Scientist: What surface does this antibody Fv cover on its target, the iron-sulfur cluster assembly protein CyaY from Rhodospirillales?

Colleague: Mostly strands and an adjoining loop with charged side chains. Every structure and outcome here is a model's prediction, not a laboratory measurement.

Scientist: The target sequence is MELSAFETIADTTLGSYAEIIDEAIGDVADVDFQSGILTIELDSGGQYVINKQAPTRQVWVSSPVSGASHFTYEDGVWRATRSDDVLAEMLSKELTDKTGVTVAL

The starting binder is VH: EVQLQESGTELVKPGASVKISCKASGYTFTSHIMHWVKQRPEQGLEWIGYINPKTGRTKYNEKFKVKATLTADQSSSTAYMQLNSLTSEDSAVYFCKRIESLETGEEYWGQGTTLTVSS VL: DIELTQSPSSLSASLGGKVTITCKASQDIKYELGWYQHKPGKGPRLLIHYASTLQPGIPSRFRGSGSGRDYSFSISNLEGGDIATYYCLQYTDVETFGGGTKLEIK

Structure prediction before any mutation:
Amino acid sequence: MELSAFETIADTTLGSYAEIIDEAIGDVADVDFQSGILTIELDSGGQYVINKQAPTRQVWVSSPVSGASHFTYEDGVWRATRSDDVLAEMLSKELTDKTGVTVAL
Amino acid sequence: EVQLQESGTELVKPGASVKISCKASGYTFTSHIMHWVKQRPEQGLEWIGYINPKTGRTKYNEKFKVKATLTADQSSSTAYMQLNSLTSEDSAVYFCKRIESLETGEEYWGQGTTLTVSS
Amino acid sequence: DIELTQSPSSLSASLGGKVTITCKASQDIKYELGWYQHKPGKGPRLLIHYASTLQPGIPSRFRGSGSGRDYSFSISNLEGGDIATYYCLQYTDVETFGGGTKLEIK
Repeated sequence: MELSAFETIADTTLGSYAEIIDEAIGDVADVDFQSGILTIELDSGGQYVINKQAPTRQVWVSSPVSGASHFTYEDGVWRATRSDDVLAEMLSKELTDKTGVTVAL
Repeated sequence: EVQLQESGTELVKPGASVKISCKASGYTFTSHIMHWVKQRPEQGLEWIGYINPKTGRTKYNEKFKVKATLTADQSSSTAYMQLNSLTSEDSAVYFCKRIESLETGEEYWGQGTTLTVSS
Repeated sequence: DIELTQSPSSLSASLGGKVTITCKASQDIKYELGWYQHKPGKGPRLLIHYASTLQPGIPSRFRGSGSGRDYSFSISNLEGGDIATYYCLQYTDVETFGGGTKLEIK
């Protein structure tokens, strides 16, 4: 994947996630997206950090539930390199489970 | 208690196909992907690919995309690797492995299946 | 594709000695490198995870270090049971093994 295409797709993804997550759970979480880094601090405890890794063309996730994972953009979705999870599905499930509020990414 | 039990030693003719099995026990088979690794004495270890047993989705090392086909049977908790158009280069020990935790590196390996391709 | 260049391909050393093996990646892998021991008739055994973290039950005479693209693995106080082939593995993008290092002790 070209670097510029990666940067555009990744920024669009993370920006969209920030908006959707903040709208859904902003009352119980602190959602911040700055400089290509999306952070989600849950009031119940735990922090997500989601950032771009341009050299590998990956999005990296640190989750208080599932730990560290790396995602590549394949066939229109971000997929984990070592678990085959889809990023949108993983985050939606984890955030919904942690907050009791439906998050649909 | 997690165990990966591979099929026994295989002796096959060039040009044939073989299907190697990896039976999983001690965990929920669909909760983790299954990796496959080739080992030859002079060429070392090579990652072949993985299968997601829940969805059947696969990812391959480009070198093995045509050679190998990975499948899984949820009802028997068994992953399979089919190798096609066998040559002497396919003579190797084949391992399945499962990664428990990316954070700790904990993983489980099968005992290996020795494949001998002889004319 | 991330390539790993492992050196040397073979080593010979004395009991009680020390050996060092290097692994160089084609790009920054940010410590996502494991070290494996492989003996004939057995499956590979993970010794070190995340460049430097020993697996449970692995003696501290096994050591990993490095960063970026350049990683090292050492064995001190060599024992006969250390006769094996050793491999690095990167797991930042899929998996790639190094070419291996055959260790003989004599």

Numbering runs sequentially along each chain. H: and L: mark the binder's heavy and light chains, and unprefixed residues are the target's. Each step is compared with the baseline, the best design so far. First, does E to W at position L:95 loosen the hold on the target?

Colleague: Yes, the predicted hold is much weaker. In CDR-L3, L:E95 forms a salt bridge with R82. Tryptophan is bulky and uncharged, which probably spoils that pairing, and the variant finds no reliable placement.

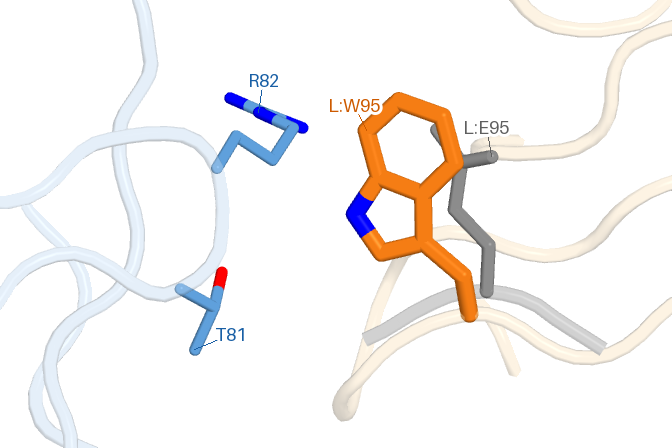
E to W at L:95 near T81 and R82, with the old side chain gray, the new one orange and target residues blue. These views use one predicted model apiece and draw its polar contacts as dashes; the discussion ignores those that don't recur across predictions.

Scientist: Does combining H to S at H:35, R to Q at H:57 and I to L at H:99 enhance binding?

Colleague: No, predicted binding falls sharply, and the docking becomes uncertain. H:H35 and H:I99 only graze R82, whereas H:R57, in CDR-H2, forms salt bridges with E74 and D84. Losing that charge is a plausible cause, but the substitutions come together.

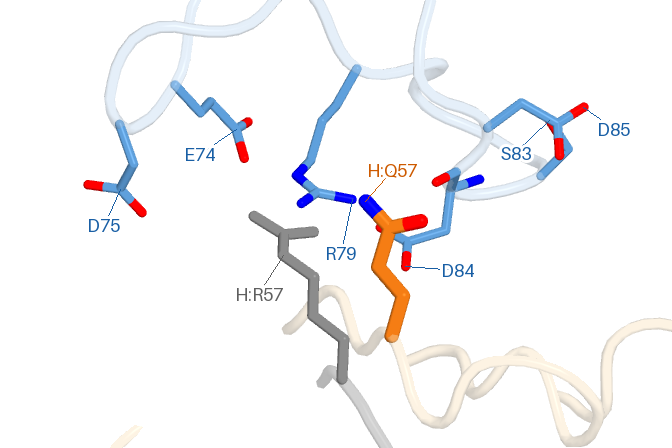
R to Q at H:57, overlaid on the earlier pose, near E74, R79 and D84.

Scientist: True or false: I to H at position H:33 strengthens binding.

Colleague: False; predicted binding gets far weaker. This CDR-H1 isoleucine rests against R82 and S83. A flat, polar ring may fit there poorly, though no dependable pose emerges to show it.

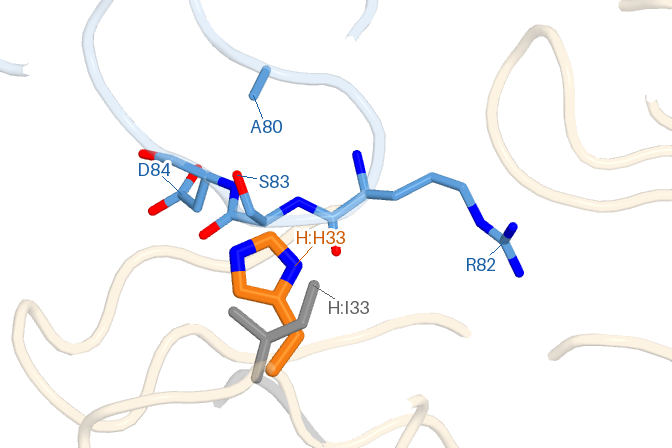
I to H at H:33, overlaid on the earlier pose, near R82 and S83.

Scientist: What happens with N to S at position H:52?

Colleague: Binding is predicted to weaken. H:N52, in CDR-H2, lies against D84 and hydrogen bonds to it. Serine may be too short to do the same, but the variant's placement is uncertain.

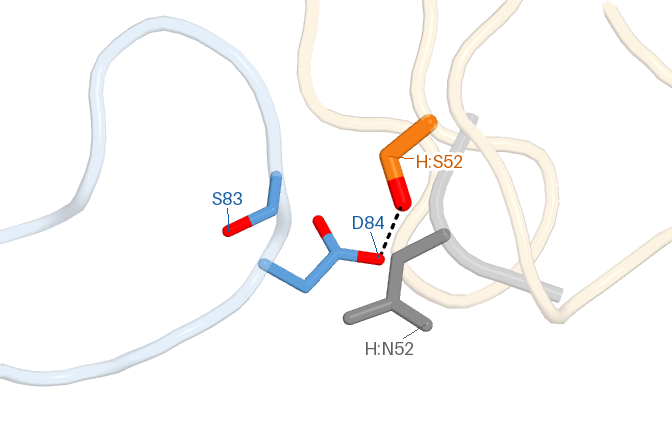
N to S at H:52, beside S83 and D84.

Scientist: Is binding worse or better with R to G at position H:57?

Colleague: Far worse in the prediction, with no settled pose. Glycine removes the side chain that bridges E74 and D84, and frees the backbone. Those salt bridges apparently outweigh any repulsion from nearby R79.

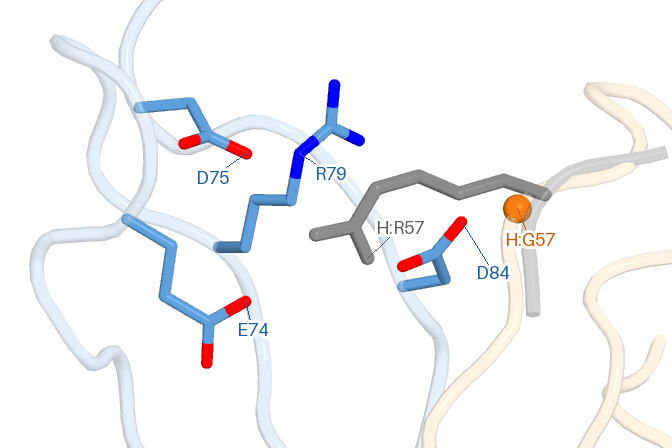
R to G at H:57, overlaid on the earlier pose, near E74, R79 and D84.

Scientist: Does V to Y at position L:94 loosen the hold?

Colleague: No, the modelled hold becomes much firmer, and this is the new baseline. Valine makes no consistent contact, while tyrosine reaches T81 and hydrogen bonds to T72, probably filling unused space. L:D93 also gains a hydrogen bond to Q58. H:K97 no longer sits close to the similarly charged R82, though the L:E95 salt bridge drops out of this prediction.

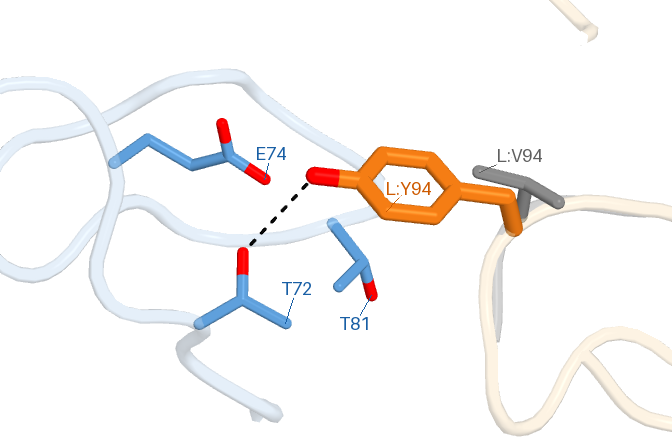
V to Y at L:94, near T72, E74 and T81.

Scientist: Does T to R at position H:55 enhance binding?

Colleague: No, it reduces predicted binding. The CDR-H2 threonine just brushes D84. Arginine could in principle pair with that acid, but makes no lasting contact. So small a change in contacts leaves the decline unexplained.

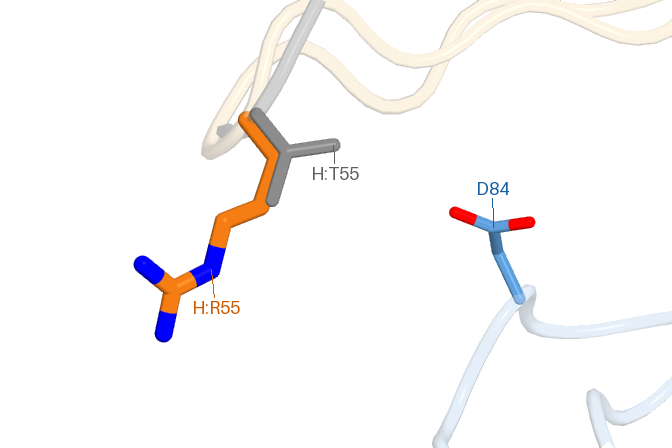
T to R at H:55, near D84.

Scientist: True or false: L to R at position H:102 strengthens binding.

Colleague: False; predicted binding is essentially unchanged, so the baseline stays. The CDR-H3 leucine leans on R82, and arginine puts a like charge beside it. Meanwhile R82 gains a salt bridge with L:E32 and a hydrogen bond to the L:Y91 backbone, which may offset the repulsion.

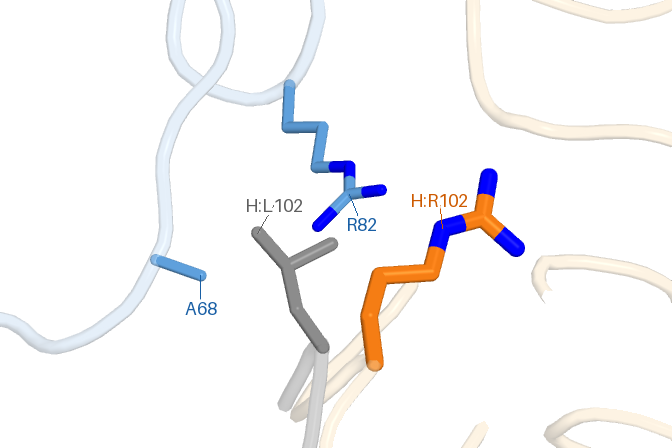
L to R at H:102, near A68 and R82.

Scientist: What happens with E to Y at position L:32?

Colleague: Predicted binding improves, and the tyrosine is carried forward. The CDR-L1 glutamate touches and hydrogen bonds to H70. Tyrosine gives up that bond but lies against both W60 and H70, suggesting that these rings suit an aromatic partner. H:I99 also settles against R82, and H:L102 against A68 and S69.

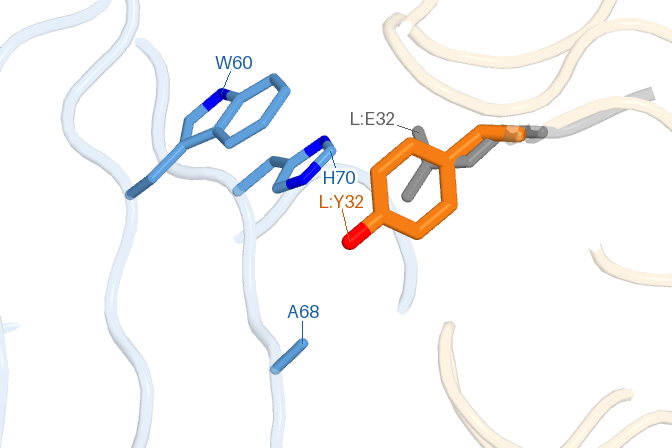
E to Y at L:32, near W60, A68 and H70.

Scientist: Is binding worse or better with Y to Q at position L:94?

Colleague: Worse, as modelled. In this baseline the tyrosine contacts T81 and hydrogen bonds to T72 and E74. Glutamine merely skims R82, and L:Y91 loses its contact with that arginine. Polarity without the ring's reach seems insufficient.

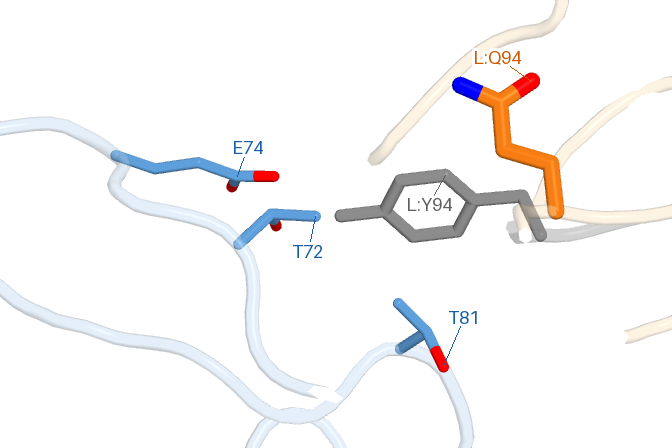
Y to Q at L:94, near T72, E74 and T81.

Scientist: Do I to Q at H:33, T to S at L:92 and E to W at L:95 together loosen the hold?

Colleague: Yes, greatly, in the prediction, and no convincing pose remains. They disturb H:I33 against R82 and S83, L:T92, which hydrogen bonds to Q58 and H70, and the L:E95 salt bridge, present again in this baseline. That tryptophan was already harmful alone, so we learn little about the others.

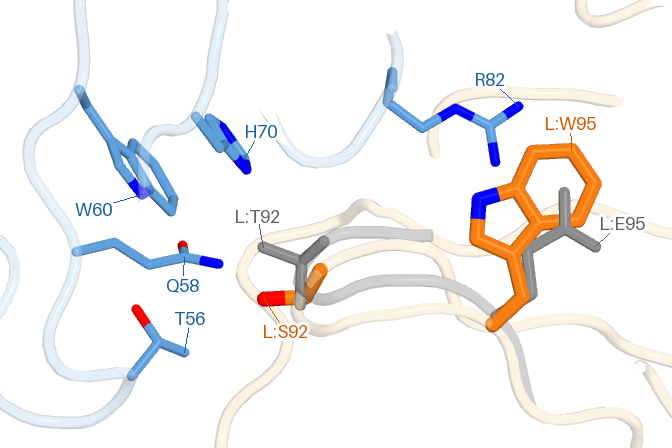
T to S at L:92 and E to W at L:95, overlaid on the earlier pose, near Q58, H70 and R82.

Scientist: Does combining R to W at H:57, D to S at L:93 and Y to V at L:94 enhance binding?

Colleague: No, expected binding drops steeply, with no trustworthy docking. Tryptophan cannot form salt bridges with E74 and D84, serine may miss the hydrogen bond to Q58, and valine undoes the earlier gain around T72 and T81. Their shares cannot be separated.

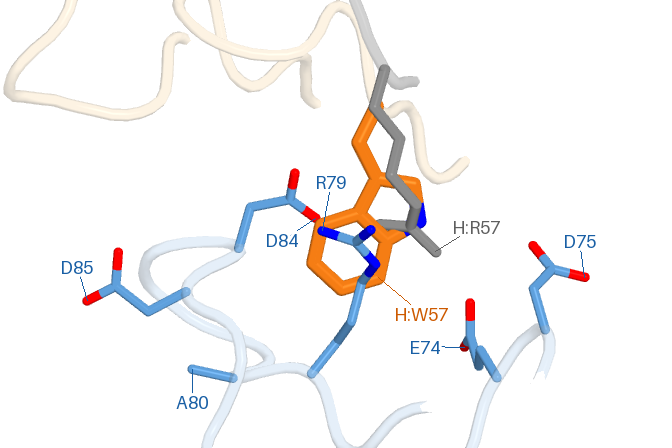
R to W at H:57, overlaid on the earlier pose, near E74, R79 and D84.

Scientist: True or false: I to G at position H:99 strengthens binding.

Colleague: False; computed binding gets weaker. Glycine loses the isoleucine's contact with R82, and H:L102 comes away from A68, S69 and H70. A new backbone hydrogen bond from H:E100 to R82 and contact between L:T92 and W60 do not compensate. The isoleucine may help brace CDR-H3.

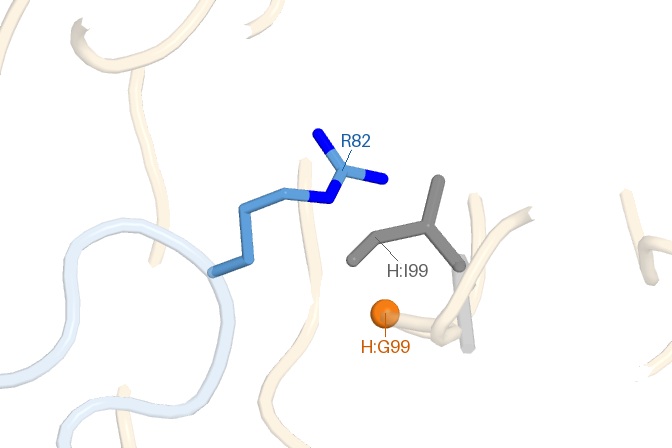
I to G at H:99, beside R82.

Scientist: What happens with T to S at H:104, K to F at L:30 and T to V at L:92?

Colleague: Predicted binding improves, and all three enter the baseline. The lysine lies against W60, while phenylalanine also covers Q53 and P55. Valine loses threonine's side-chain hydrogen bond to H70, keeps the backbone bonds to Q58 and H70, and nestles against T56 and W60. L:Q27 gains a hydrogen bond to the P55 backbone, and neither residue at H:104 makes sustained contact. Better nonpolar coverage may explain the gain, but no substitution is isolated.

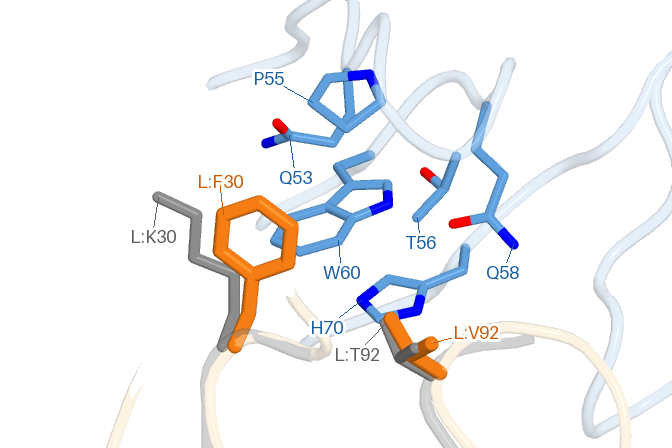
T to V at L:92 and K to F at L:30, near Q53, P55, T56 and W60.

Scientist: Is binding worse or better with Y to D at position H:50?

Colleague: Far worse by prediction, with no clear binding position. This CDR-H2 tyrosine rests on D84 and hydrogen bonds to it. Aspartate is shorter and probably repels that acid.

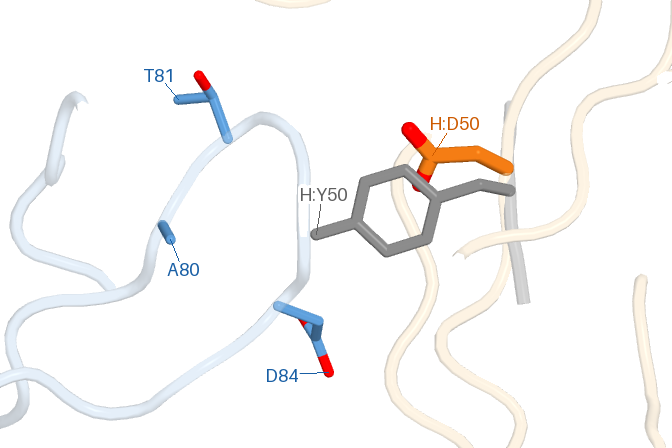
Y to D at H:50, overlaid on the earlier pose, near T81 and D84.

Scientist: Do I to L at H:33, Y to V at L:32 and Y to T at L:94 together loosen the hold?

Colleague: Yes, the predicted hold is much reduced. Leucine keeps R82 and S83 and adds D84, but valine loses W60 and hardly reaches H70, and threonine loses T72, E74 and T81. L:D93 now meets T72 and T81, near the like charge of E74, while H:Y50, L:Q27 and L:V92 each lose contact. The missing rings are likely causes, though the substitutions are confounded.

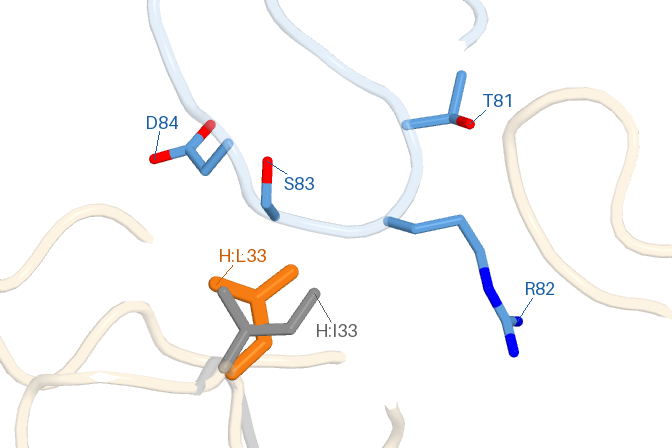
I to L at H:33, near R82, S83 and D84.

Scientist: Which design is best overall?

Colleague: The one with V to Y at L:94, E to Y at L:32, K to F at L:30, T to V at L:92 and T to S at H:104. It is predicted to bind far better than the start, with a confidently modelled interface.

Its sequence is VH: EVQLQESGTELVKPGASVKISCKASGYTFTSHIMHWVKQRPEQGLEWIGYINPKTGRTKYNEKFKVKATLTADQSSSTAYMQLNSLTSEDSAVYFCKRIESLESGEEYWGQGTTLTVSS VL: DIELTQSPSSLSASLGGKVTITCKASQDIFYYLGWYQHKPGKGPRLLIHYASTLQPGIPSRFRGSGSGRDYSFSISNLEGGDIATYYCLQYVDYETFGGGTKLEIK

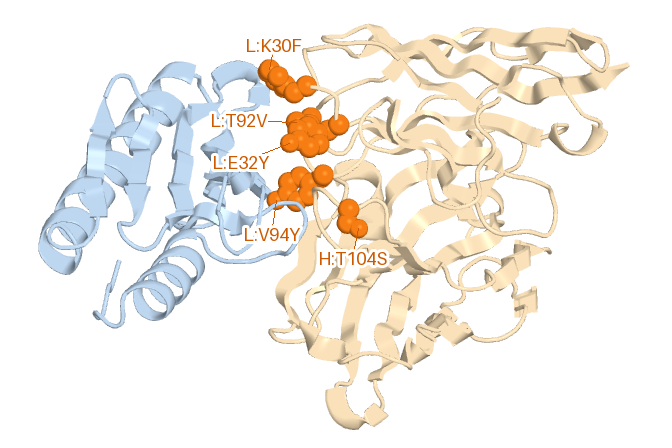
The final complex, with the target pale blue, the binder pale orange and side chains differing from the start as orange spheres.

Scientist: So what does this target want from a binder?

Colleague: The predictions favor tyrosine at L:94, reaching T72, E74 and T81, and at L:32, against W60 and H70. Nonpolar L:F30 and L:V92 appear to suit the patch around P55, T56 and W60, though their support is joint. Around E74 and D84, they favor positive H:R57 with hydrogen-bond donors H:Y50 and H:N52. Around R82, they favor acidic L:E95 and the isoleucines at H:33 and H:99.

They argue against shrinking these side chains, placing an acid beside D84 or replacing the salt bridges with bulk. Extra arginines at H:55 and H:102 bring no predicted benefit.